Designing an antibody Fv against a SelB winged-helix protein

The target is an elongation factor SelB fourth winged-helix domain-containing protein from a Solirubrobacterales bacterium.

Target sequence: MRVDEGIVFAAESYRDMVERVVAHLKERETVTLAQVRDILGTSRRYAQALLEHMDQQRITRRVGDERVLRRR

Starting Fv: VH: QVQLQESGGGLVQPRGSLKLSCAASGFTLSSAPMNWVRQAPGKGLEWVARIFDSDIIEATYYADSVRDRFTISRDDSQSMLYLQMNNLKTEDTGIYYCVREYFFPQKDYWGQGTTLTVSS VL: DIQLTQSPSSLAVSAGEKVTMNCKSSQNLLFTPNGKAYLAWYRQKPGQSPKLLIYWESTRASGVPDRFTGSGSGTDFTLTISSVQAEDLAVYYCKQDSPPSTFGGGTKLEIK

The two are predicted to dock like this:
Amino acid sequence: MRVDEGIVFAAESYRDMVERVVAHLKERETVTLAQVRDILGTSRRYAQALLEHMDQQRITRRVGDERVLRRR
Amino acid sequence: QVQLQESGGGLVQPRGSLKLSCAASGFTLSSAPMNWVRQAPGKGLEWVARIFDSDIIEATYYADSVRDRFTISRDDSQSMLYLQMNNLKTEDTGIYYCVREYFFPQKDYWGQGTTLTVSS
Amino acid sequence: DIQLTQSPSSLAVSAGEKVTMNCKSSQNLLFTPNGKAYLAWYRQKPGQSPKLLIYWESTRASGVPDRFTGSGSGTDFTLTISSVQAEDLAVYYCKQDSPPSTFGGGTKLEIK
């Protein structure tokens, strides 16, 4: 799965990452970039790219320094 | 405190049907990926099915060995996870565990299991 | 599906000895964003449900003693118990976490 110009994830890795972030958001309502780094065990660059991609896909939206689920 | 309690196991003839239940408490069931994992007598663990509704990605997955025979579902208002098992085979005999995934920090929550025996 | 092959199928050691057991995956399990494999180790003591020991190849789950160490290289993984204790009598399973998840066949550890 392509999430941004320099970052490509395998389809199953993308699914797992999104599910982990969504599970956190369903339980805790918000997530910070630092929490996503910890949830995924990844770098700031990858965590930021994933969150920006999830915003673009209208899964999440930014609220200050946090993200929330975007309900349709 | 998270607790998972399976029930509904028993003795069934081949080609029979049975529905397993898992009562969940201590968390909102819809917020977590939930699984069934089984273990045949004296054998290893086998993942069976998974459910998690993200609205973005397919909510249910099944092992090839049970596809089209088993259906995972849940009732969020009763906080119950289910496994409907149809056309049962002797190979389906085992202990069935209900498993909750949790990611921060990563750990799983397992029930105690319920035993299904498929025998003629 | 991804196949996991564990070896040996069983072993017996004396308390205090070091134990090494292996898990081999049919596919590379590397999760590129964190540089670790999507591989977990579980312990199942007699009559109990499995318990997570290691995830992401080498990260110990909460409450797991330091004597348990995971390592590996994308397809070949090792669980090491540095000084085996009596309570370590169990079957140990590796599991890969990419859907659909699969388990290895297990390694039974006995204490002489």

The site is largely helical. The Fv's heavy chain covers target residues R15 to R28 and reaches I39 and I59, while its light chain meets S13, M17 and the turn from L40 to T42. Binder residues carry H: or L:, target residues have no prefix, and numbering is sequential along each chain. All structures and binding outcomes here are computed, not measured.

Step 1. Should the binder carry H:S54->L, its predicted affinity holds about steady. In CDR-H2, serine only grazes V22 and K26, whereas leucine rests against E19 and V22. Its neighbours gain salt bridges to K26, but H:S31 loses E27 and H:I57 loses R15. Gains and losses may cancel, and serine stays.

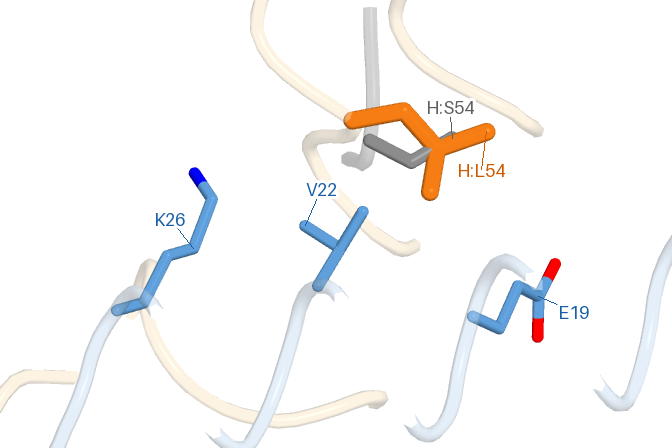
H:S54->L beside E19, V22 and K26, with the old side chain gray, the new one orange and target residues blue. Each close-up shows one of several predicted models, with close polar atoms joined by dashes; the text follows the consensus of the predictions, so the two can differ.

Step 2. The L:P99->K variant is predicted to bind much like the working design. This CDR-L3 position trades contact with R15 for contact with E12. Lysine complements the glutamate in charge but forms no salt bridge, which may be why it adds nothing. The mutation is dropped.

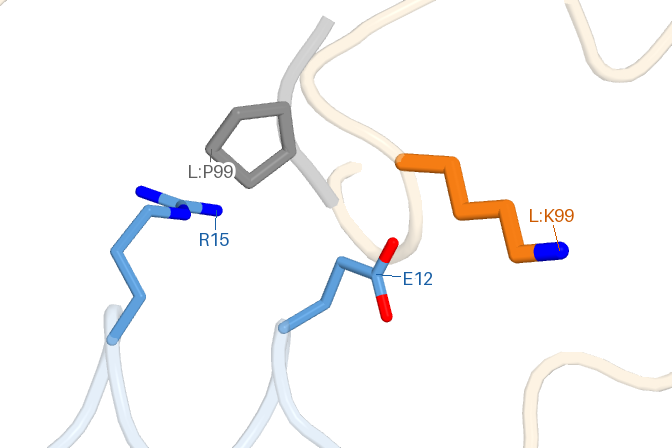
L:P99->K with target residues E12 and R15.

Step 3. Once H:D55->W/L:Y38->Q is made, the binder is expected to grip more tightly than the working design. The CDR-H2 aspartate has no lasting contact, while tryptophan reaches K26, L69 and R72. Its broad ring suits leucine and the long stems of basic side chains. In CDR-L1, glutamine keeps tyrosine's hydrogen bond to D16 with less packing. Neither mutation is tested alone, and both enter the working design.

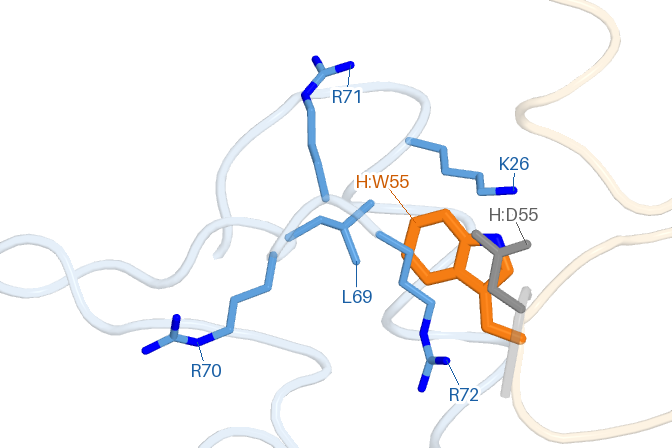
H:D55->W with target residues K26, L69 and R72.

Step 4. Variant H:F52->G is predicted to be strongly affinity-lowering. This CDR-H2 ring lies across E19, V22, A23 and K26, one face of a helix. With glycine, the binder cannot be placed reliably on the target. The ring probably acts as an anchor, and it is retained.

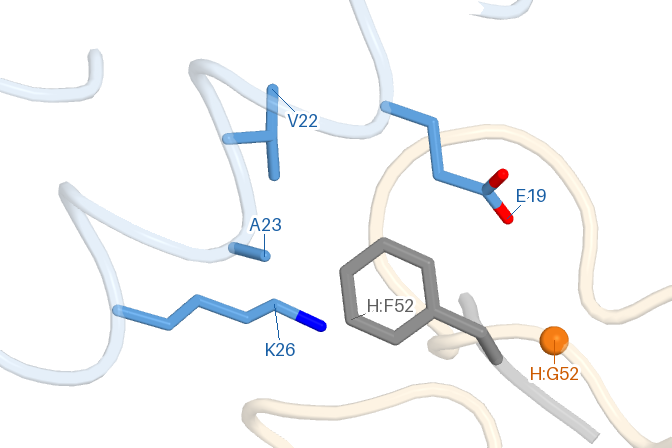
H:F52->G with target residues E19, V22, A23 and K26.

Step 5. Next to the working design, the L:N34->Y variant is modelled as binding far worse. The CDR-L1 asparagine hydrogen-bonds to the backbone of L40 and sits against G41. Tyrosine does neither and merely brushes M17 and T42, while L:F31 loses M17. A compact amide seems to fit this turn better than a large ring, so asparagine stays.

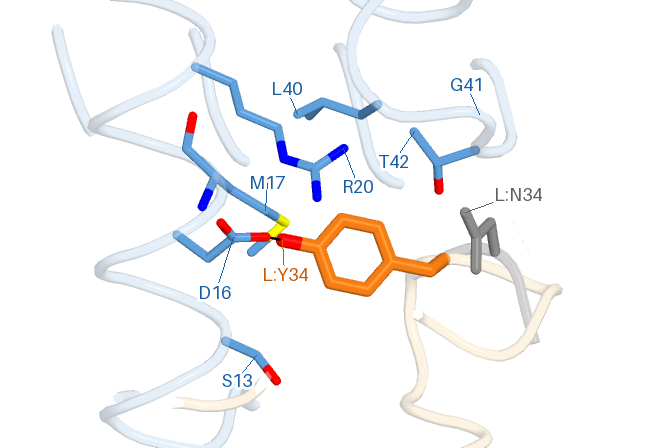
L:N34->Y with target residues M17, L40, G41 and T42.

Step 6. With H:I56->W/H:Y102->K/L:N34->S introduced, predicted affinity falls. The CDR-H2 tryptophan keeps I59 and exchanges R15 and V18 for R72. In CDR-H3, lysine forms a salt bridge with E27, but puts a positive charge near R28, tyrosine's former hydrogen-bond partner. Serine loses the bond to the L40 backbone, perhaps because it is too short. Any of these could contribute, and none is kept.

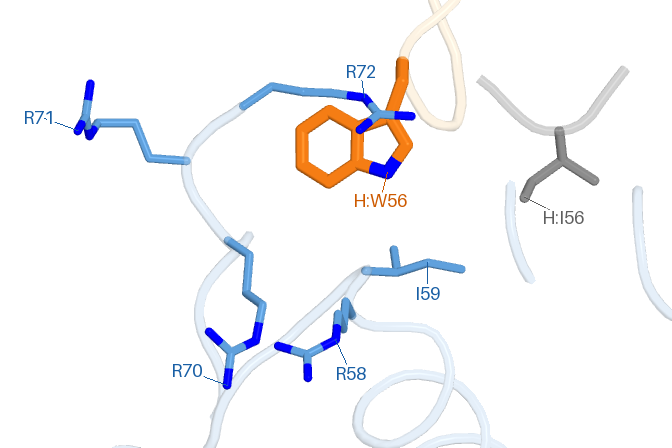
H:I56->W with target residues R58, I59 and R72, the old binder laid onto the new pose.

Step 7. Should the binder carry H:I56->P, its computed affinity rises. Isoleucine touches R15, V18 and I59, and proline keeps only I59. Its neighbours gain, however: H:S54 meets V22, H:W55 meets I59 and H:I57 meets V18. Proline restricts the backbone and may hold CDR-H2 in a better-fitting shape, even though H:W55 leaves L69 and H:Y102 loses its bond to R28. The working design takes the proline.

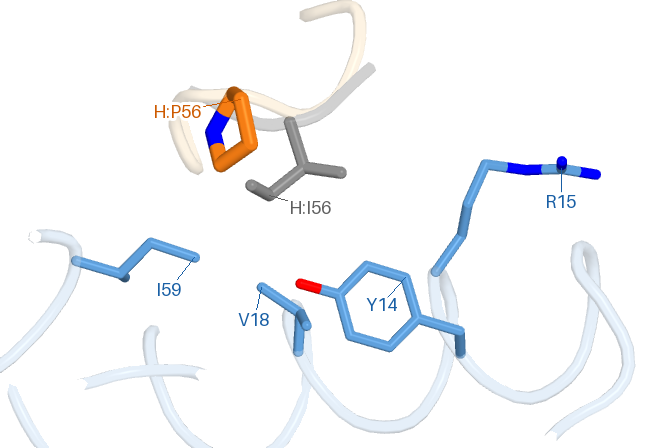
H:I56->P with target residues Y14, R15, V18 and I59.

Step 8. The L:F31->K variant is predicted to be a much weaker binder than the working design. The CDR-L1 phenylalanine presses on S13 and M17, whereas lysine scarcely reaches S13. The binder shifts, and losses extend to the bond from L:P33 to T42 and to heavy-chain contacts with D38 and R72. A flexible, charged side chain seems a poor substitute for a ring beside methionine. Phenylalanine stays.

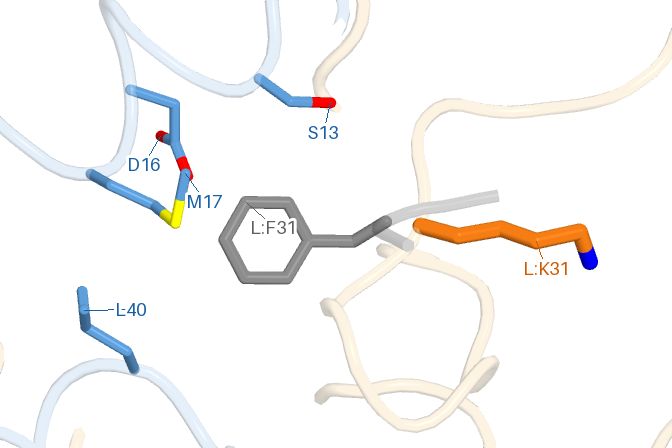
L:F31->K with target residues S13, D16, M17 and L40.

Step 9. Once L:S98->R is made, the modelled grip is about as tight as before. The CDR-L3 serine lies at the fringe of E12 and D16. Arginine settles against E12 without forming a salt bridge. As in step 2, bringing a positive charge to this acidic patch is not enough, and the mutation is left out.

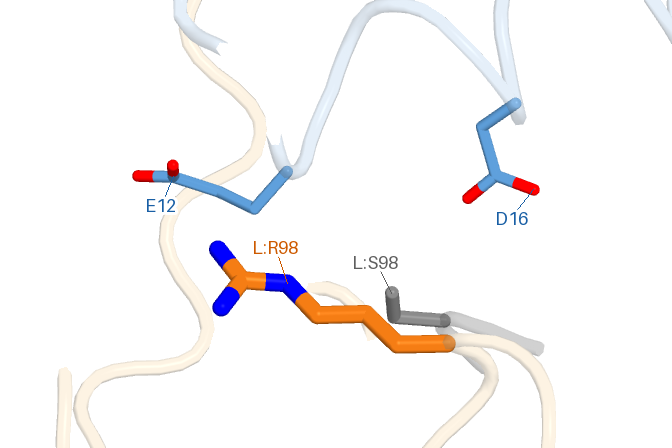
L:S98->R with target residues E12 and D16.

Step 10. Variant L:P33->N is computed to lower affinity sharply. This CDR-L1 proline nestles against M17 and Y46 and makes a backbone hydrogen bond to T42. The variant has no dependable bound arrangement. Asparagine plausibly sacrifices both nonpolar contact and loop shape, and proline remains.

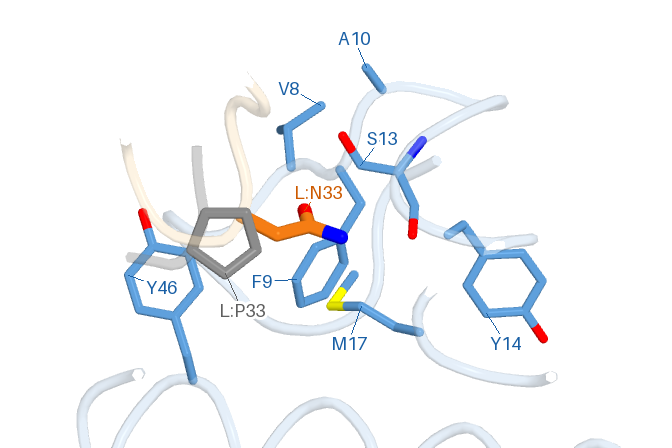
L:P33->N laid onto the earlier design's pose, with target residues F9, M17 and Y46.

Step 11. Next to the working design, the H:S31->K/H:W55->D/H:E58->H variant is predicted to bind far worse. In CDR-H1, lysine keeps K26 but loses E27. Aspartate at H:55 gives up tryptophan's contacts with I59 and R72 and makes a backbone hydrogen bond to K26, while H:D53 loses its own. Neither residue at H:58 engages the target. The result fits a useful role for tryptophan without isolating it, and all three mutations are discarded.

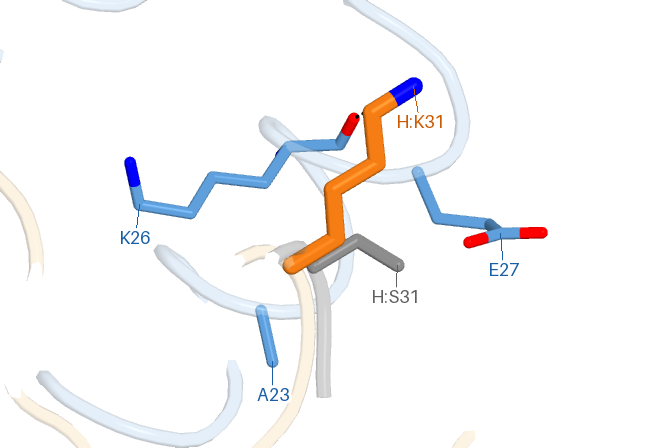
H:S31->K with target residues A23, K26 and E27.

Step 12. With H:Y102->H/L:N34->S/L:P99->G introduced, expected affinity falls steeply. The complex is too uncertain for new contacts to be read. H:Y102 and L:P99 have only marginal contacts in the working design, whereas L:N34 holds the L40 backbone. Losing asparagine is thus a reasonable suspect, though glycine may also loosen CDR-L3. The working design is unchanged.

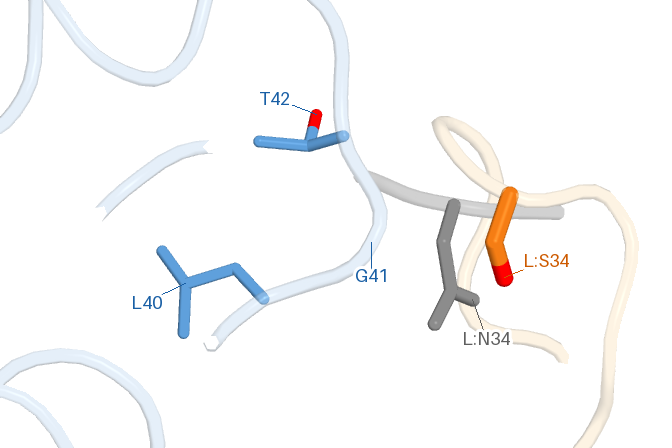
L:N34->S laid onto the earlier design's pose, with target residues L40, G41 and T42.

Step 13. Should the binder carry H:Y102->H/L:P99->L/L:S101->Y, its predicted affinity rises. Histidine hydrogen-bonds to E27, which tyrosine only skims. Leucine replaces proline's faint contacts with a backbone hydrogen bond to E12 and packing against R15. Also in CDR-L3, L:Y101 just reaches R15, where serine has no steady contact. Elsewhere, H:S54 bonds to E19 and H:F103 meets H24, although H:R50 comes near the like-charged R15. Added contacts at both ends of the helix may explain the gain, and all three mutations are carried forward. Histidine also appears in step 12, so a group's result need not describe each member.

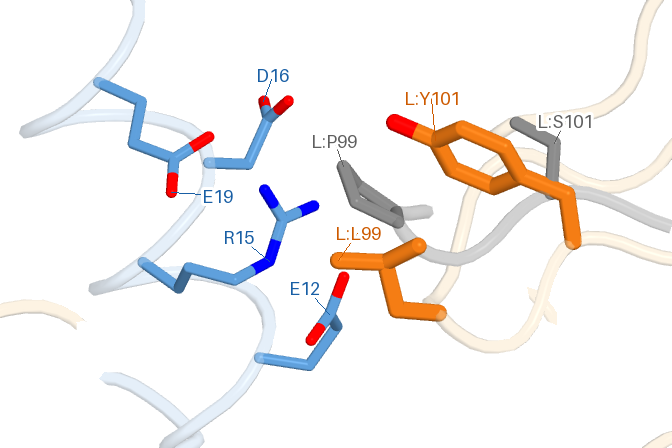
L:P99->L/L:S101->Y with target residues E12, R15, D16 and E19.

Step 14. The H:R50->F/L:W56->F/L:L99->F variant is modelled as a far weaker binder than the working design. Phenylalanine at H:50 in CDR-H2 removes the like charge near R15, but also the salt bridge to E19. In CDR-L2, the smaller ring leaves L40 and G41 for R20. L:F99 loses E12 and R15 and only grazes E19. Three separate contacts suffer at once, so the cost cannot be apportioned. None of the mutations is kept.

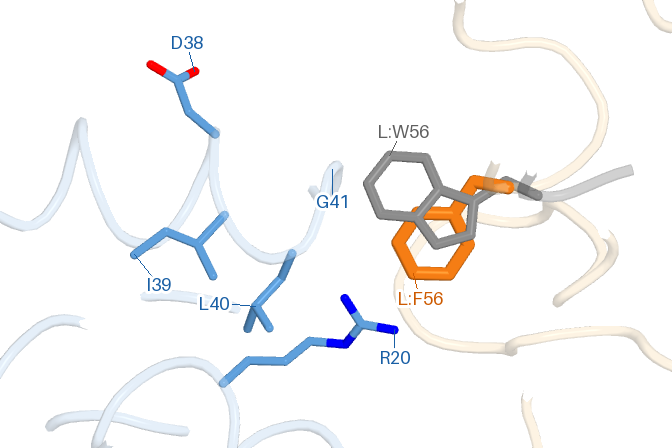
L:W56->F with target residues R20, I39, L40 and G41.

Step 15. Once H:F104->V/L:P33->I is made, the binder is expected to grip much more loosely. Valine in CDR-H3 loses phenylalanine's contact with I39. Isoleucine keeps all of proline's contacts and adds packing on L40 and T42. The cause may be the missing ring, the loss of proline's rigidity, or both, and the pair is set aside.

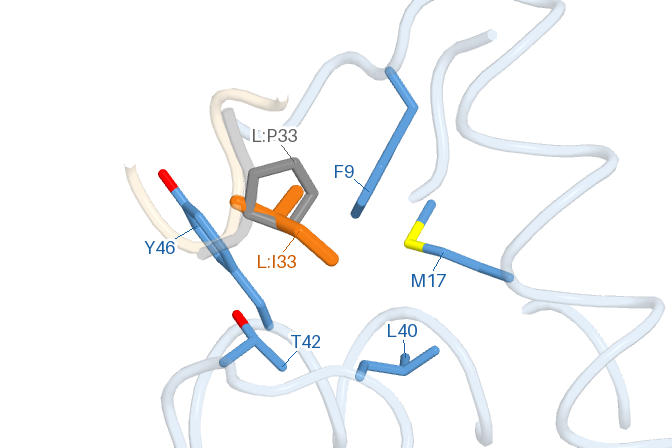
L:P33->I with target residues F9, M17, L40, T42 and Y46.

Step 16. Variant L:E57->A is predicted to be affinity-lowering. Neither side chain at this CDR-L2 position makes steady contact with the target, so direct contacts do not explain the result. The adjacent L:W56 loses L40 and G41, and H:S54 loses its bond to E19, suggesting that glutamate supports the interface indirectly. It stays.

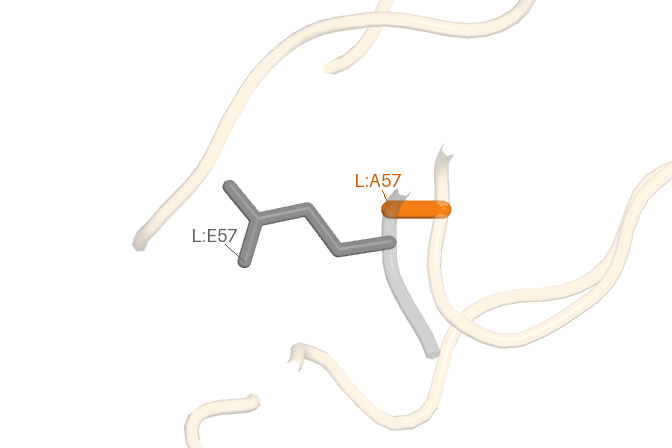
L:E57->A, with no target residue close enough to be drawn.

The best design is the one from step 13, predicted to bind far better than the start and with a confidently modelled interface. It carries H:D55->W/H:I56->P/H:Y102->H/L:Y38->Q/L:P99->L/L:S101->Y.

Final Fv: VH: QVQLQESGGGLVQPRGSLKLSCAASGFTLSSAPMNWVRQAPGKGLEWVARIFDSWPIEATYYADSVRDRFTISRDDSQSMLYLQMNNLKTEDTGIYYCVREHFFPQKDYWGQGTTLTVSS VL: DIQLTQSPSSLAVSAGEKVTMNCKSSQNLLFTPNGKAQLAWYRQKPGQSPKLLIYWESTRASGVPDRFTGSGSGTDFTLTISSVQAEDLAVYYCKQDSLPYTFGGGTKLEIK

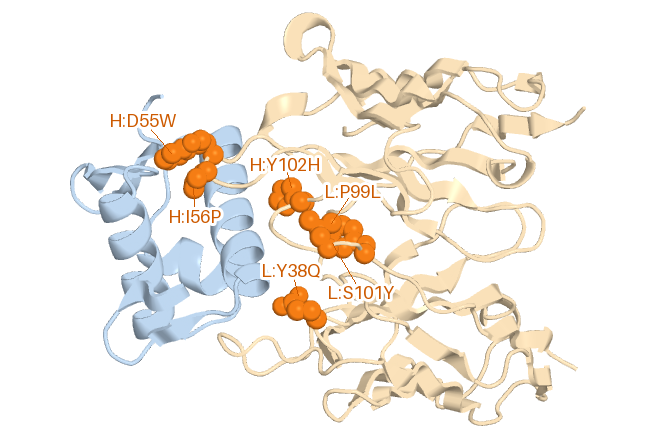
The final complex, with the target pale blue, the binder pale orange and side chains that differ from the start as orange spheres.

Against this target, the predictions favor aromatic rings at H:52, across the helix from E19 to K26, and at L:31, beside M17. They also favor proline at L:33 against M17 and Y46, asparagine at L:34 for the L40 backbone, and proline at H:56, probably to shape CDR-H2. Evidence from grouped mutations is less specific, but supports tryptophans at H:55 and L:56, phenylalanine at H:104, leucine at L:99, arginine at H:50 for E19 and histidine at H:102 for E27. The predictions argue against stripping the anchoring rings, putting polar side chains at L:31 or L:33, placing a bulky ring at L:34, or trimming L:E57 just because it lacks contacts. Extra positive charge near E12 brings no predicted benefit.